# A minibinder against a halobacterial HEAT repeat protein

The binder covered a broad, mostly helical surface of a HEAT repeat domain-containing protein from Halobacteria. Acidic and basic side chains crowded this surface, alongside hydrophobic patches rich in phenylalanine. Nothing was measured experimentally: all structures and effects on binding were model predictions.

Target sequence: MEQRWDGFAADIRSGDSEQVTETIDEIEELDLEERVRLFETCFDELSSIYAQSDDGYVRQSTVRVAERLTPGIALVFAVAESDRSIEADVDTVRQQTDEIGGFLLEALTDEDGRVRQSAKRGLKDVFRTYDSLEDEETIEAFAVELDEMATEYSDKRRKHLLEAKEDAEFFLQSGFGRLLEGFQKEFGDSLEK

Starting binder, 82 residues with two helices: RRRFDYDYFLSDDSDDLDYFIYDFLHQTDYFIDNSIFLYRYFYEYDGGIDIDLILSALDYYINFIPQMLFDLFRFLGRRYFR

A model of the two together, with the target as the first chain:
């Protein structure tokens, strides 16, 4: 795994769209256990590449990898089974999701819109994972933090932060209520003629 | 197969419509990939059928469509009705 990561890291640092796309495709082919182990190997360096790069596409690529490594519903199911076939447990899923969520929160304030959009997309995956874990408290905490962060900006960063907050709030409601509230929020004023 | 890398061609100056289209396509791909993965998981599962697992998978699908509609309503409302 460490040797595979060295290759992926070189592709990410290169800023070459074809190499980055191939790396993403290879990560998507990993099974559940391989993704858990790749995260363990890579996350500190992934964060370092983000922090050190002047190239918005390179920073965006680190965000895209973090999204792909976000534990999904299949991993949540695998660790919840009483007769687990995987070495990871629910604490592993939560820890990795927490670390990715924090990274994506930071990336959502990036100067580059590509980075912010990828971070917002990744946070939806993070919220889906917390929802699968029935962890509404953490989703609420993200919404509060996003709202507080948004007060620091008046440009597209504020827009993206508030949209991410709304994405978190979506998971705090019932399924059908989620649809109705979204419709009312966006079209309610137009319908009140 | 190589995907077209929409993220490479978008910029901070890109129209919000372009970002929305790409994000919507990404969510569609994500939905399809998860459906294929869950199908393979159930088909290849060696244990007995676990009703709690089926109900959790169903709840996951029930939430995905409203989320995509929420994103669509938010985009249309803000771009064309505000």
């Amino acid at each position: 795994m460490e040797q595979r990561w060295d290759g992926f890291a070189a592709d990410i640092r290169s800023g070459d769209s074809e190499q980055v796309t191939e790396t993403i495709d290879e990560i998507e082919e990993l099974d559940l256990e391989e993704r858990v182990r790749l995260f363990e190997t890579c996350f500190d360096e992934l964060s370092s590449i983000y922090a050190q790069s002047d190239d918005g596409y390179v920073r965006q690529s680190t965000v895209r990898v973090a999204e792909r490594l976000t534990p999904g519903i299949a991993l949540v199911f695998a660790v919840a089974e009483s007769d687990r076939s995987i070495e990871a447990d629910v604490d592993t899923v939560r820890q990795q999701t927490d670390e990715i969520g924090g990274f994506l929160l930071e990336a959502l304030t990036d100067e580059d819109g590509r980075v912010r959009q990828s971070a917002k997309r990744g946070l939806k995956d993070v919220f889906r994972t917390y929802d699968s874990l029935e962890d509404e408290e953490t989703i609420e905490a993200f919404a509060v933090e996003l709202d507080e962060m948004a007060t620091e900006y008046s440009d597209k960063r504020r827009k993206h932060l508030l949209e991410a907050k709304e994405d978190a709030e979506f998971f705090l409601q019932s399924g059908f209520g989620r649809l109705l509230e979204g419709f009312q929020k966006e079209f309610g004023d137009s319908l009140e003629k | 197969r190589r995907r077209f890398d929409y993220d490479y061609f978008l910029s901070d100056d890109s129209d919000d419509l372009d970002y929305f289209i790409y994000d919507f396509l990404h969510q569609t791909d994500y939905f399809i990939d998860n459906s294929i993965f869950l199908y393979r998981y159930f088909y290849e599962y060696d244990g007995g059928i676990d009703i709690d697992l089926i109900l959790s998978a169903l709840d996951y699908y029930i939430n995905f469509i409203p989320q995509m509609l929420f994103d669509l309503f938010r985009f249309l409302g803000r771009r064309y009705f505000r």

Each mutant carried one or more binder swaps and was compared with the template, the best design so far, from which it was made.

## The second helix and the N-terminal loop

R74Q replaced a second-helix arginine that formed salt bridges with target Glu166 and Asp167 and lay against Glu163 and Glu186. The swap was expected to reduce affinity and was dropped. The mutant could not be placed reliably, probably because neutral glutamine could not balance that acidic cluster.

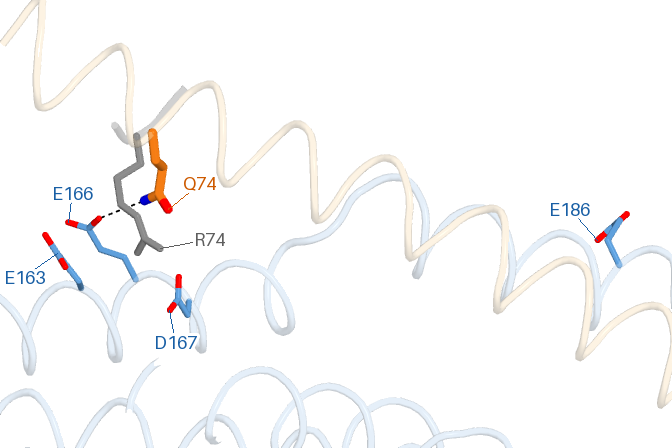
R74Q, with the old side chain in gray, the new one in orange, and target Glu163, Glu166, Asp167 and Glu186 in blue. Only one of the repeated predictions is pictured each time, with dashes for its possible hydrogen bonds; the description keeps to bonds found in a majority of the models.

Y45F, F73M and R82I came together. Tyr45 had touched target Glu81, Phe73 target Leu179, Phe183 and Phe187, and Arg82 the backbone of target Lys185. Predicted affinity hardly moved, and the template stayed. Met73 still met target Phe183, while Phe45 and Ile82 made little or no contact, suggesting that the lost interactions mattered little.

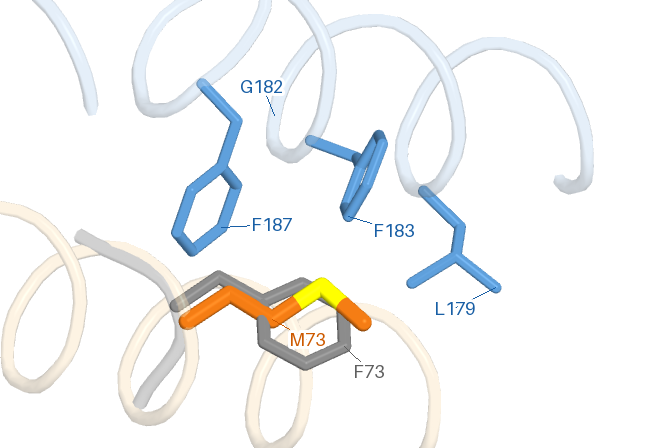
F73M beside target Leu179, Phe183 and Phe187.

R2S, D5N and F64L changed an arginine grazing target Asp25, an aspartate bonded to target Ser17, Thr21, Tyr57 and Arg64, and a phenylalanine resting on target Arg128. The mutant was expected to bind much like the template and was set aside. Ser2 and Asn5 only brushed the target, and Leu64 had no lasting partner. A new salt bridge from binder Asp23 to target Arg121 may have compensated.

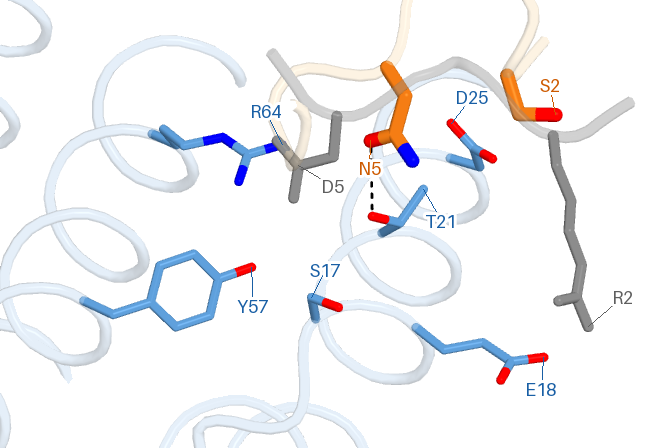
D5N and R2S near target Ser17, Thr21, Asp25, Tyr57 and Arg64.

Next came D7H, D71Q and G77L. Asp7 had engaged target Gln60, Arg64 and Arg121, Asp71 had paired with target Lys124, and Gly77 had skimmed target Glu186 and Phe187. With no real change in affinity expected, the template stood. His7 kept Gln60 and Arg64 as partners, Gln71 hydrogen-bonded to Lys124, and Leu77 leaned on Phe187, perhaps offsetting the lost salt bridges.

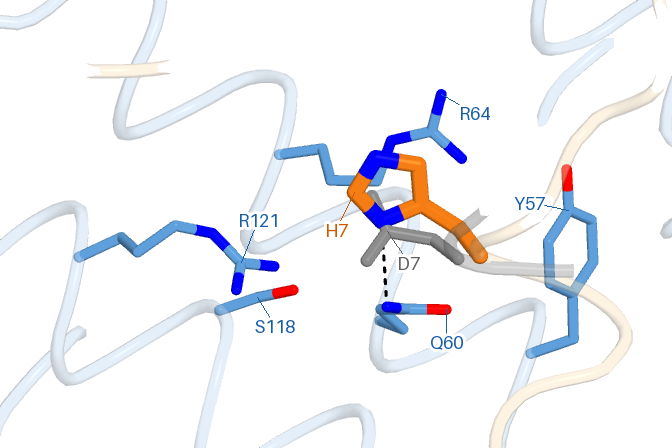
D7H with target Gln60, Arg64 and Arg121.

## The first helix and the charged centre

L10I and Y19L altered a loop leucine lying on target Arg114 and a first-helix tyrosine covering target Gly113 and Gln117. Affinity was predicted to stay level, and neither swap was kept. Ile10 held its contact while Leu19 lost steady contact, so the aromatic ring appeared dispensable.

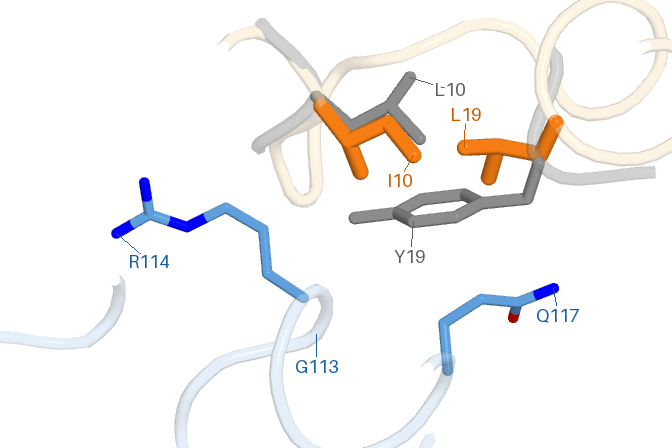
Y19L and L10I against target Gly113, Arg114 and Gln117.

Y30R exchanged a first-helix tyrosine that rested against target Asp125 and Arg128. It was expected to enhance affinity, and the mutant became the template. Arg30 formed salt bridges with target Glu67 and Asp125. Reaching both carboxylates with a long, positive side chain probably outweighed repulsion from nearby target Arg68.

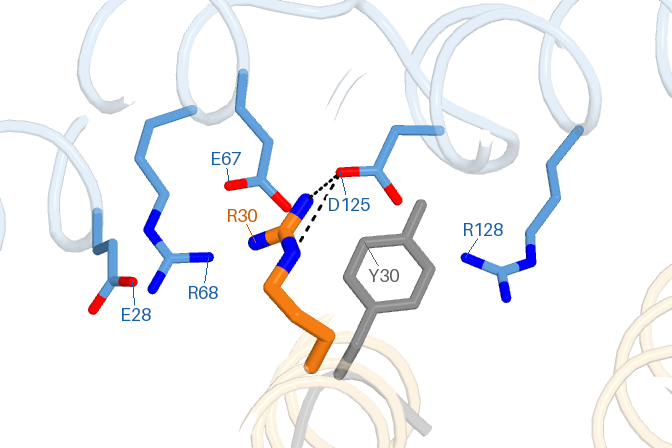
Y30R among target Glu67, Arg68, Asp125 and Arg128.

Y45L replaced a tyrosine in the loop between the helices, which by now only grazed target Ser85. Expected affinity was about the same, so the template was retained. Leu45 found no stable partner and binder Tyr41 lost its hydrogen bond to target Glu81, suggesting that this edge contributed little.

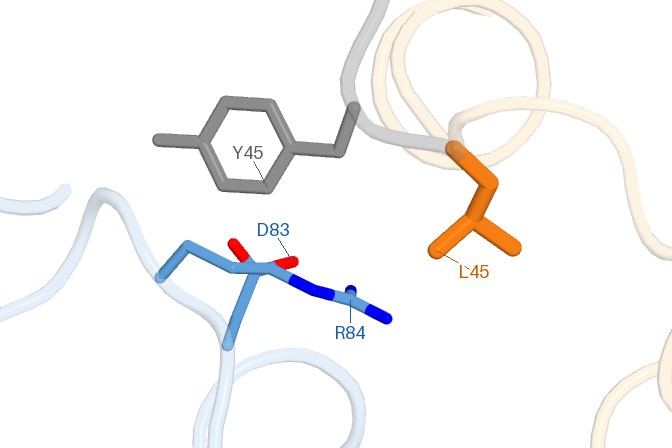
Y45L near target Asp83 and Arg84, with the old binder superposed on the new pose.

R3N and R74E removed two arginines, the first paired with target Asp25 and the second with target Glu166 and Asp167. This mutant was expected to reduce affinity sharply and was discarded. No dependable pose emerged. Placing a negative charge in the acidic cluster was the likely cause, consistent with R74Q, although R3N may have shared the blame.

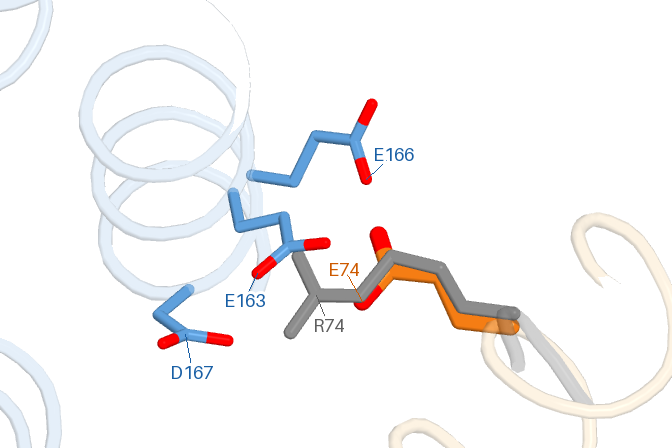
R74E facing target Glu163, Glu166 and Asp167.

D71S shortened a second-helix aspartate that paired with target Lys124 while lying close to target Asp167. A reduction in affinity was expected, so Asp71 stayed. Serine scarcely reached the lysine. Glutamine had kept a hydrogen bond there in a tolerated mutant, so polar contact with Lys124 may have mattered more than charge itself.

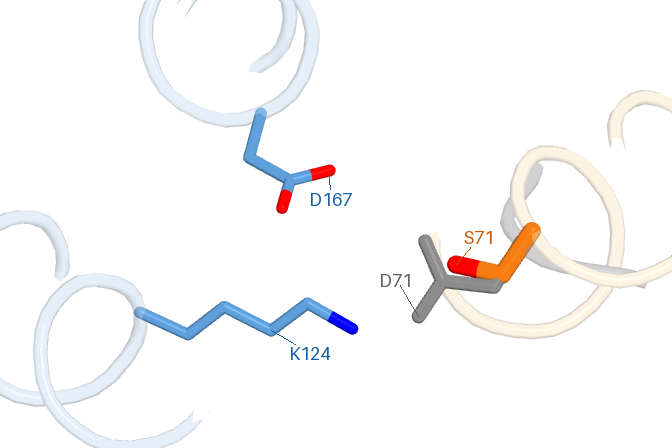
D71S with target Lys124 and Asp167.

H26V replaced a first-helix histidine that hydrogen-bonded to target Glu67 and pressed against Arg121. The swap was expected to enhance affinity and was carried forward. Val26 kept only the Arg121 contact, while binder Ser14 and Tyr19 gained backbone hydrogen bonds to target Lys156 and Gln117. A smaller side chain may have let the helix settle, though binder Asp5 and Asp7 lost some contacts.

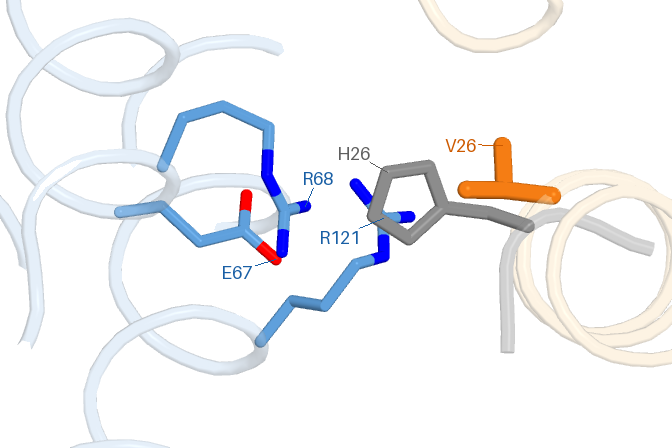
H26V beside target Glu67, Arg68 and Arg121.

## The hydrophobic patches and the rim

P66E and Q67M changed neighbours in the second helix. Pro66 had touched target Phe176, while Gln67 had hydrogen-bonded to target Arg128 and lain on Phe170 and Phe171. Enhanced affinity was expected, and both swaps entered the template. The binder shifted: Glu66 touched target Phe170 and Phe176 and hydrogen-bonded to the backbone of Phe176 and Gly177, while Met67 nestled among target Lys124, Asp167, Phe170 and Phe171. Methionine plausibly suited the aromatic patch, and removing proline may have steadied the helix, but neither swap was tested alone.

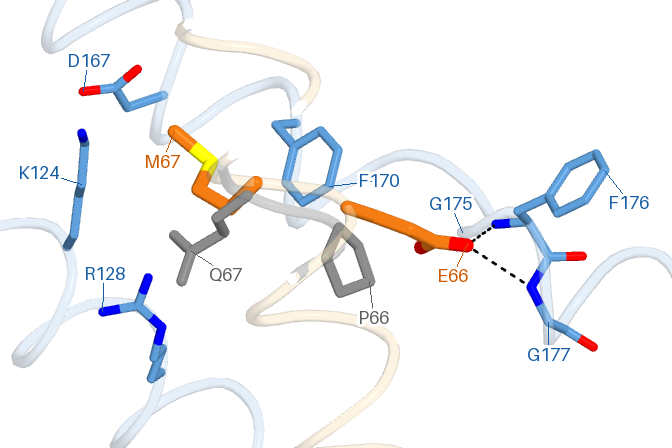
Q67M and P66E with target Lys124, Arg128, Asp167, Phe170, Phe176 and Gly177.

D12N was combined with L55I. In the N-terminal loop, Asp12 had bonded to target Arg116 and the Gly113 backbone, close to Asp112; Leu55 had no regular target contact. The pair left predicted affinity essentially unchanged and was not adopted. Asn12 kept the backbone bond and rested on Asp112, while Ile55 remained unengaged. Relief of repulsion may have balanced the lost salt bridge.

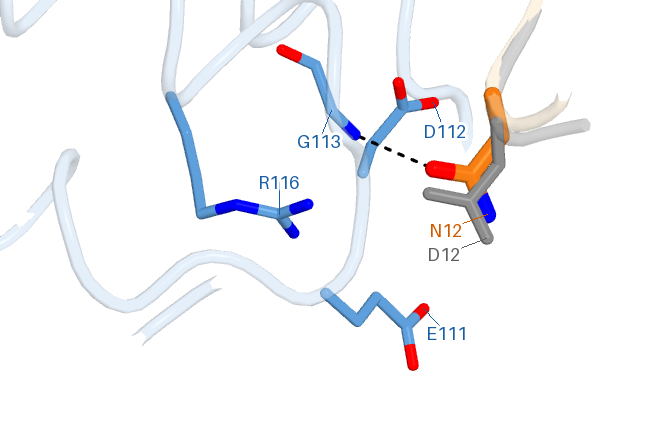
D12N near target Asp112, Gly113 and Arg116.

S11T, D12N and D46E altered that same aspartate, a serine brushing target Arg114, and a loop aspartate without a target partner. No appreciable shift in affinity was expected, and the template remained. Asn12 behaved as before, and the two conservative swaps made no new contacts themselves, which probably explained the flat result.

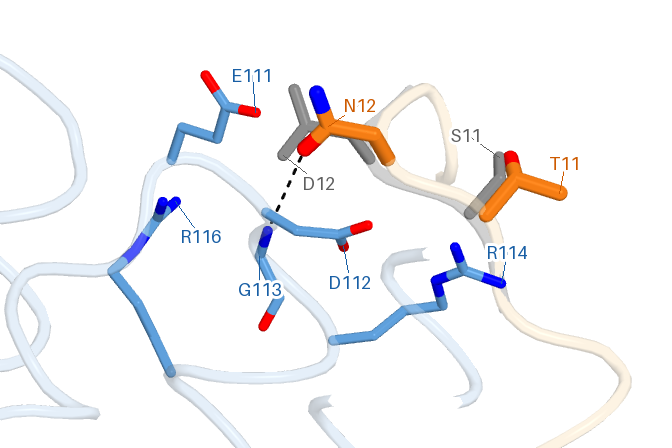
D12N and S11T beside target Asp112, Gly113, Arg114 and Arg116.

Y19L, N34L and E44N all lay in the first helix. Tyr19 had covered target Gly113 and Gln117, whereas Asn34 and Glu44 had no persistent contacts. Together the swaps were expected to enhance affinity, and all were kept. Leu19 retained the tyrosine's partners, Leu34 reached target Ile73, and Asn44 stayed free. The new hydrophobic contact was a plausible source of the gain, but no mutant isolated it.

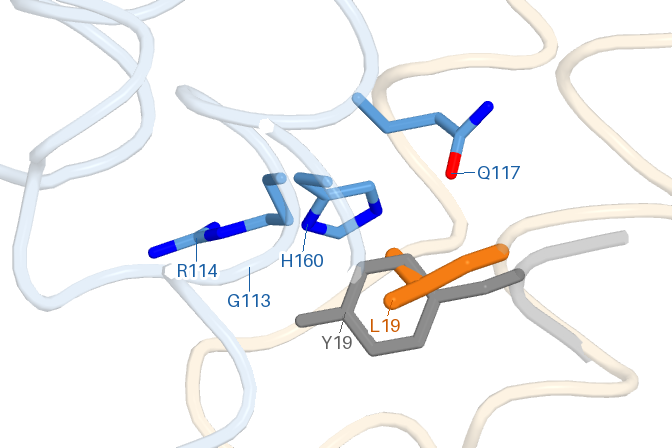
Y19L with target Gly113, Arg114, Gln117 and His160.

F73V trimmed a second-helix phenylalanine that now rested on target Leu179 alone. Affinity was expected to hold steady, and the template was unchanged. Val73 lost that contact, suggesting, as the methionine had, that this position bore little load.

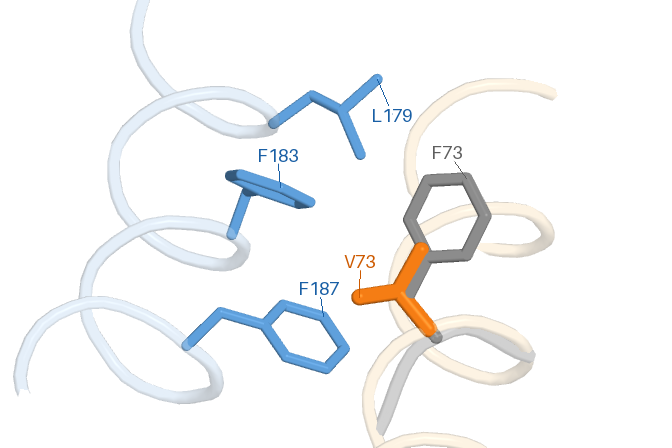
F73V opposite target Leu179, Phe183 and Phe187.

R2K exchanged an arginine near the N-terminus that had no lasting hold on the target. The mutant roughly matched the template in predicted affinity and was left behind. Lys2 was equally detached, as seemed reasonable for a swap that preserved charge.

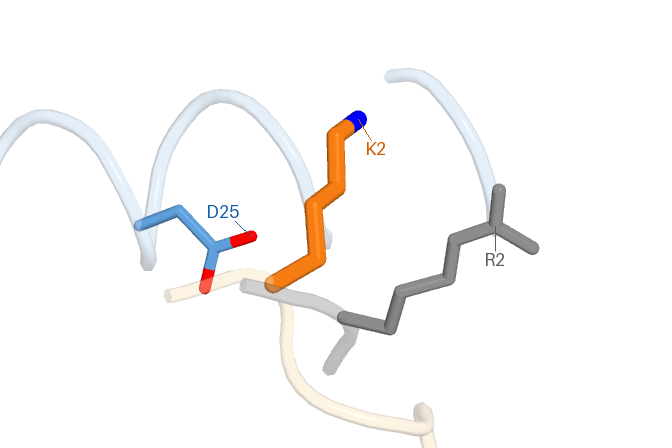
R2K near target Asp25.

D12N was also tried alone, with Asp12 now only skimming target Asp112 and Arg114. It was expected to make little difference to affinity and was not kept. Asn12 made the same faint contacts, so charge probably counted for little there.

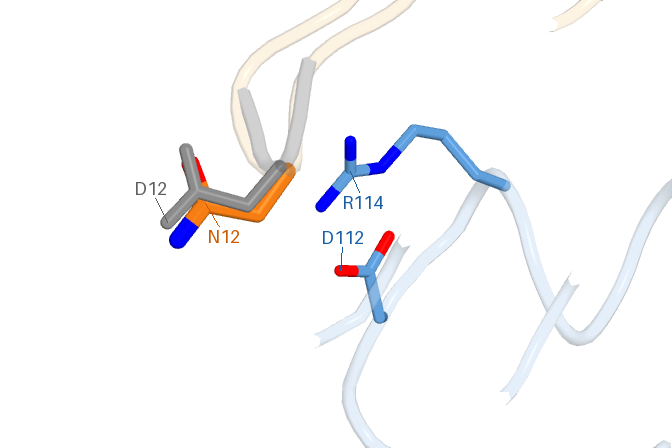
D12N with target Asp112 and Arg114.

## The whole interface

The best design carried Y19L, H26V, Y30R, N34L, E44N, P66E and Q67M. Together these were expected to enhance affinity greatly over the start, and the interface was predicted with confidence.

Final sequence: RRRFDYDYFLSDDSDDLDLFIYDFLVQTDRFIDLSIFLYRYFYNYDGGIDIDLILSALDYYINFIEMMLFDLFRFLGRRYFR

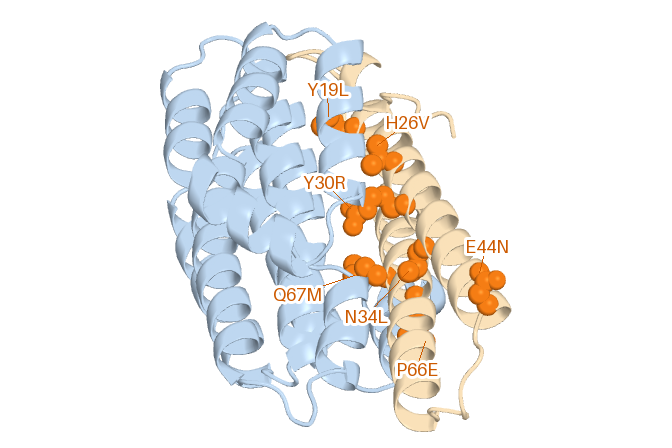
The final complex, with the target in pale blue, the binder in pale orange, and side chains that differ from the start as orange spheres.

The predictions favored arginine at binder position 74, facing target Glu166 and Asp167, and at 30, bridging target Glu67 and Asp125. They also favored a polar side chain at 71 able to reach target Lys124, and compact valine over histidine at 26. With support only from combined swaps, they preferred methionine at 67 and glutamate at 66 around target Phe170, and leucine at 34 against target Ile73.

Binder positions 2, 12, 45 and 73 tolerated the swaps tried without predicted benefit. The changes to avoid, by these predictions, were neutralizing or reversing the charge at 74 and shortening 71 until it barely reached its lysine partner.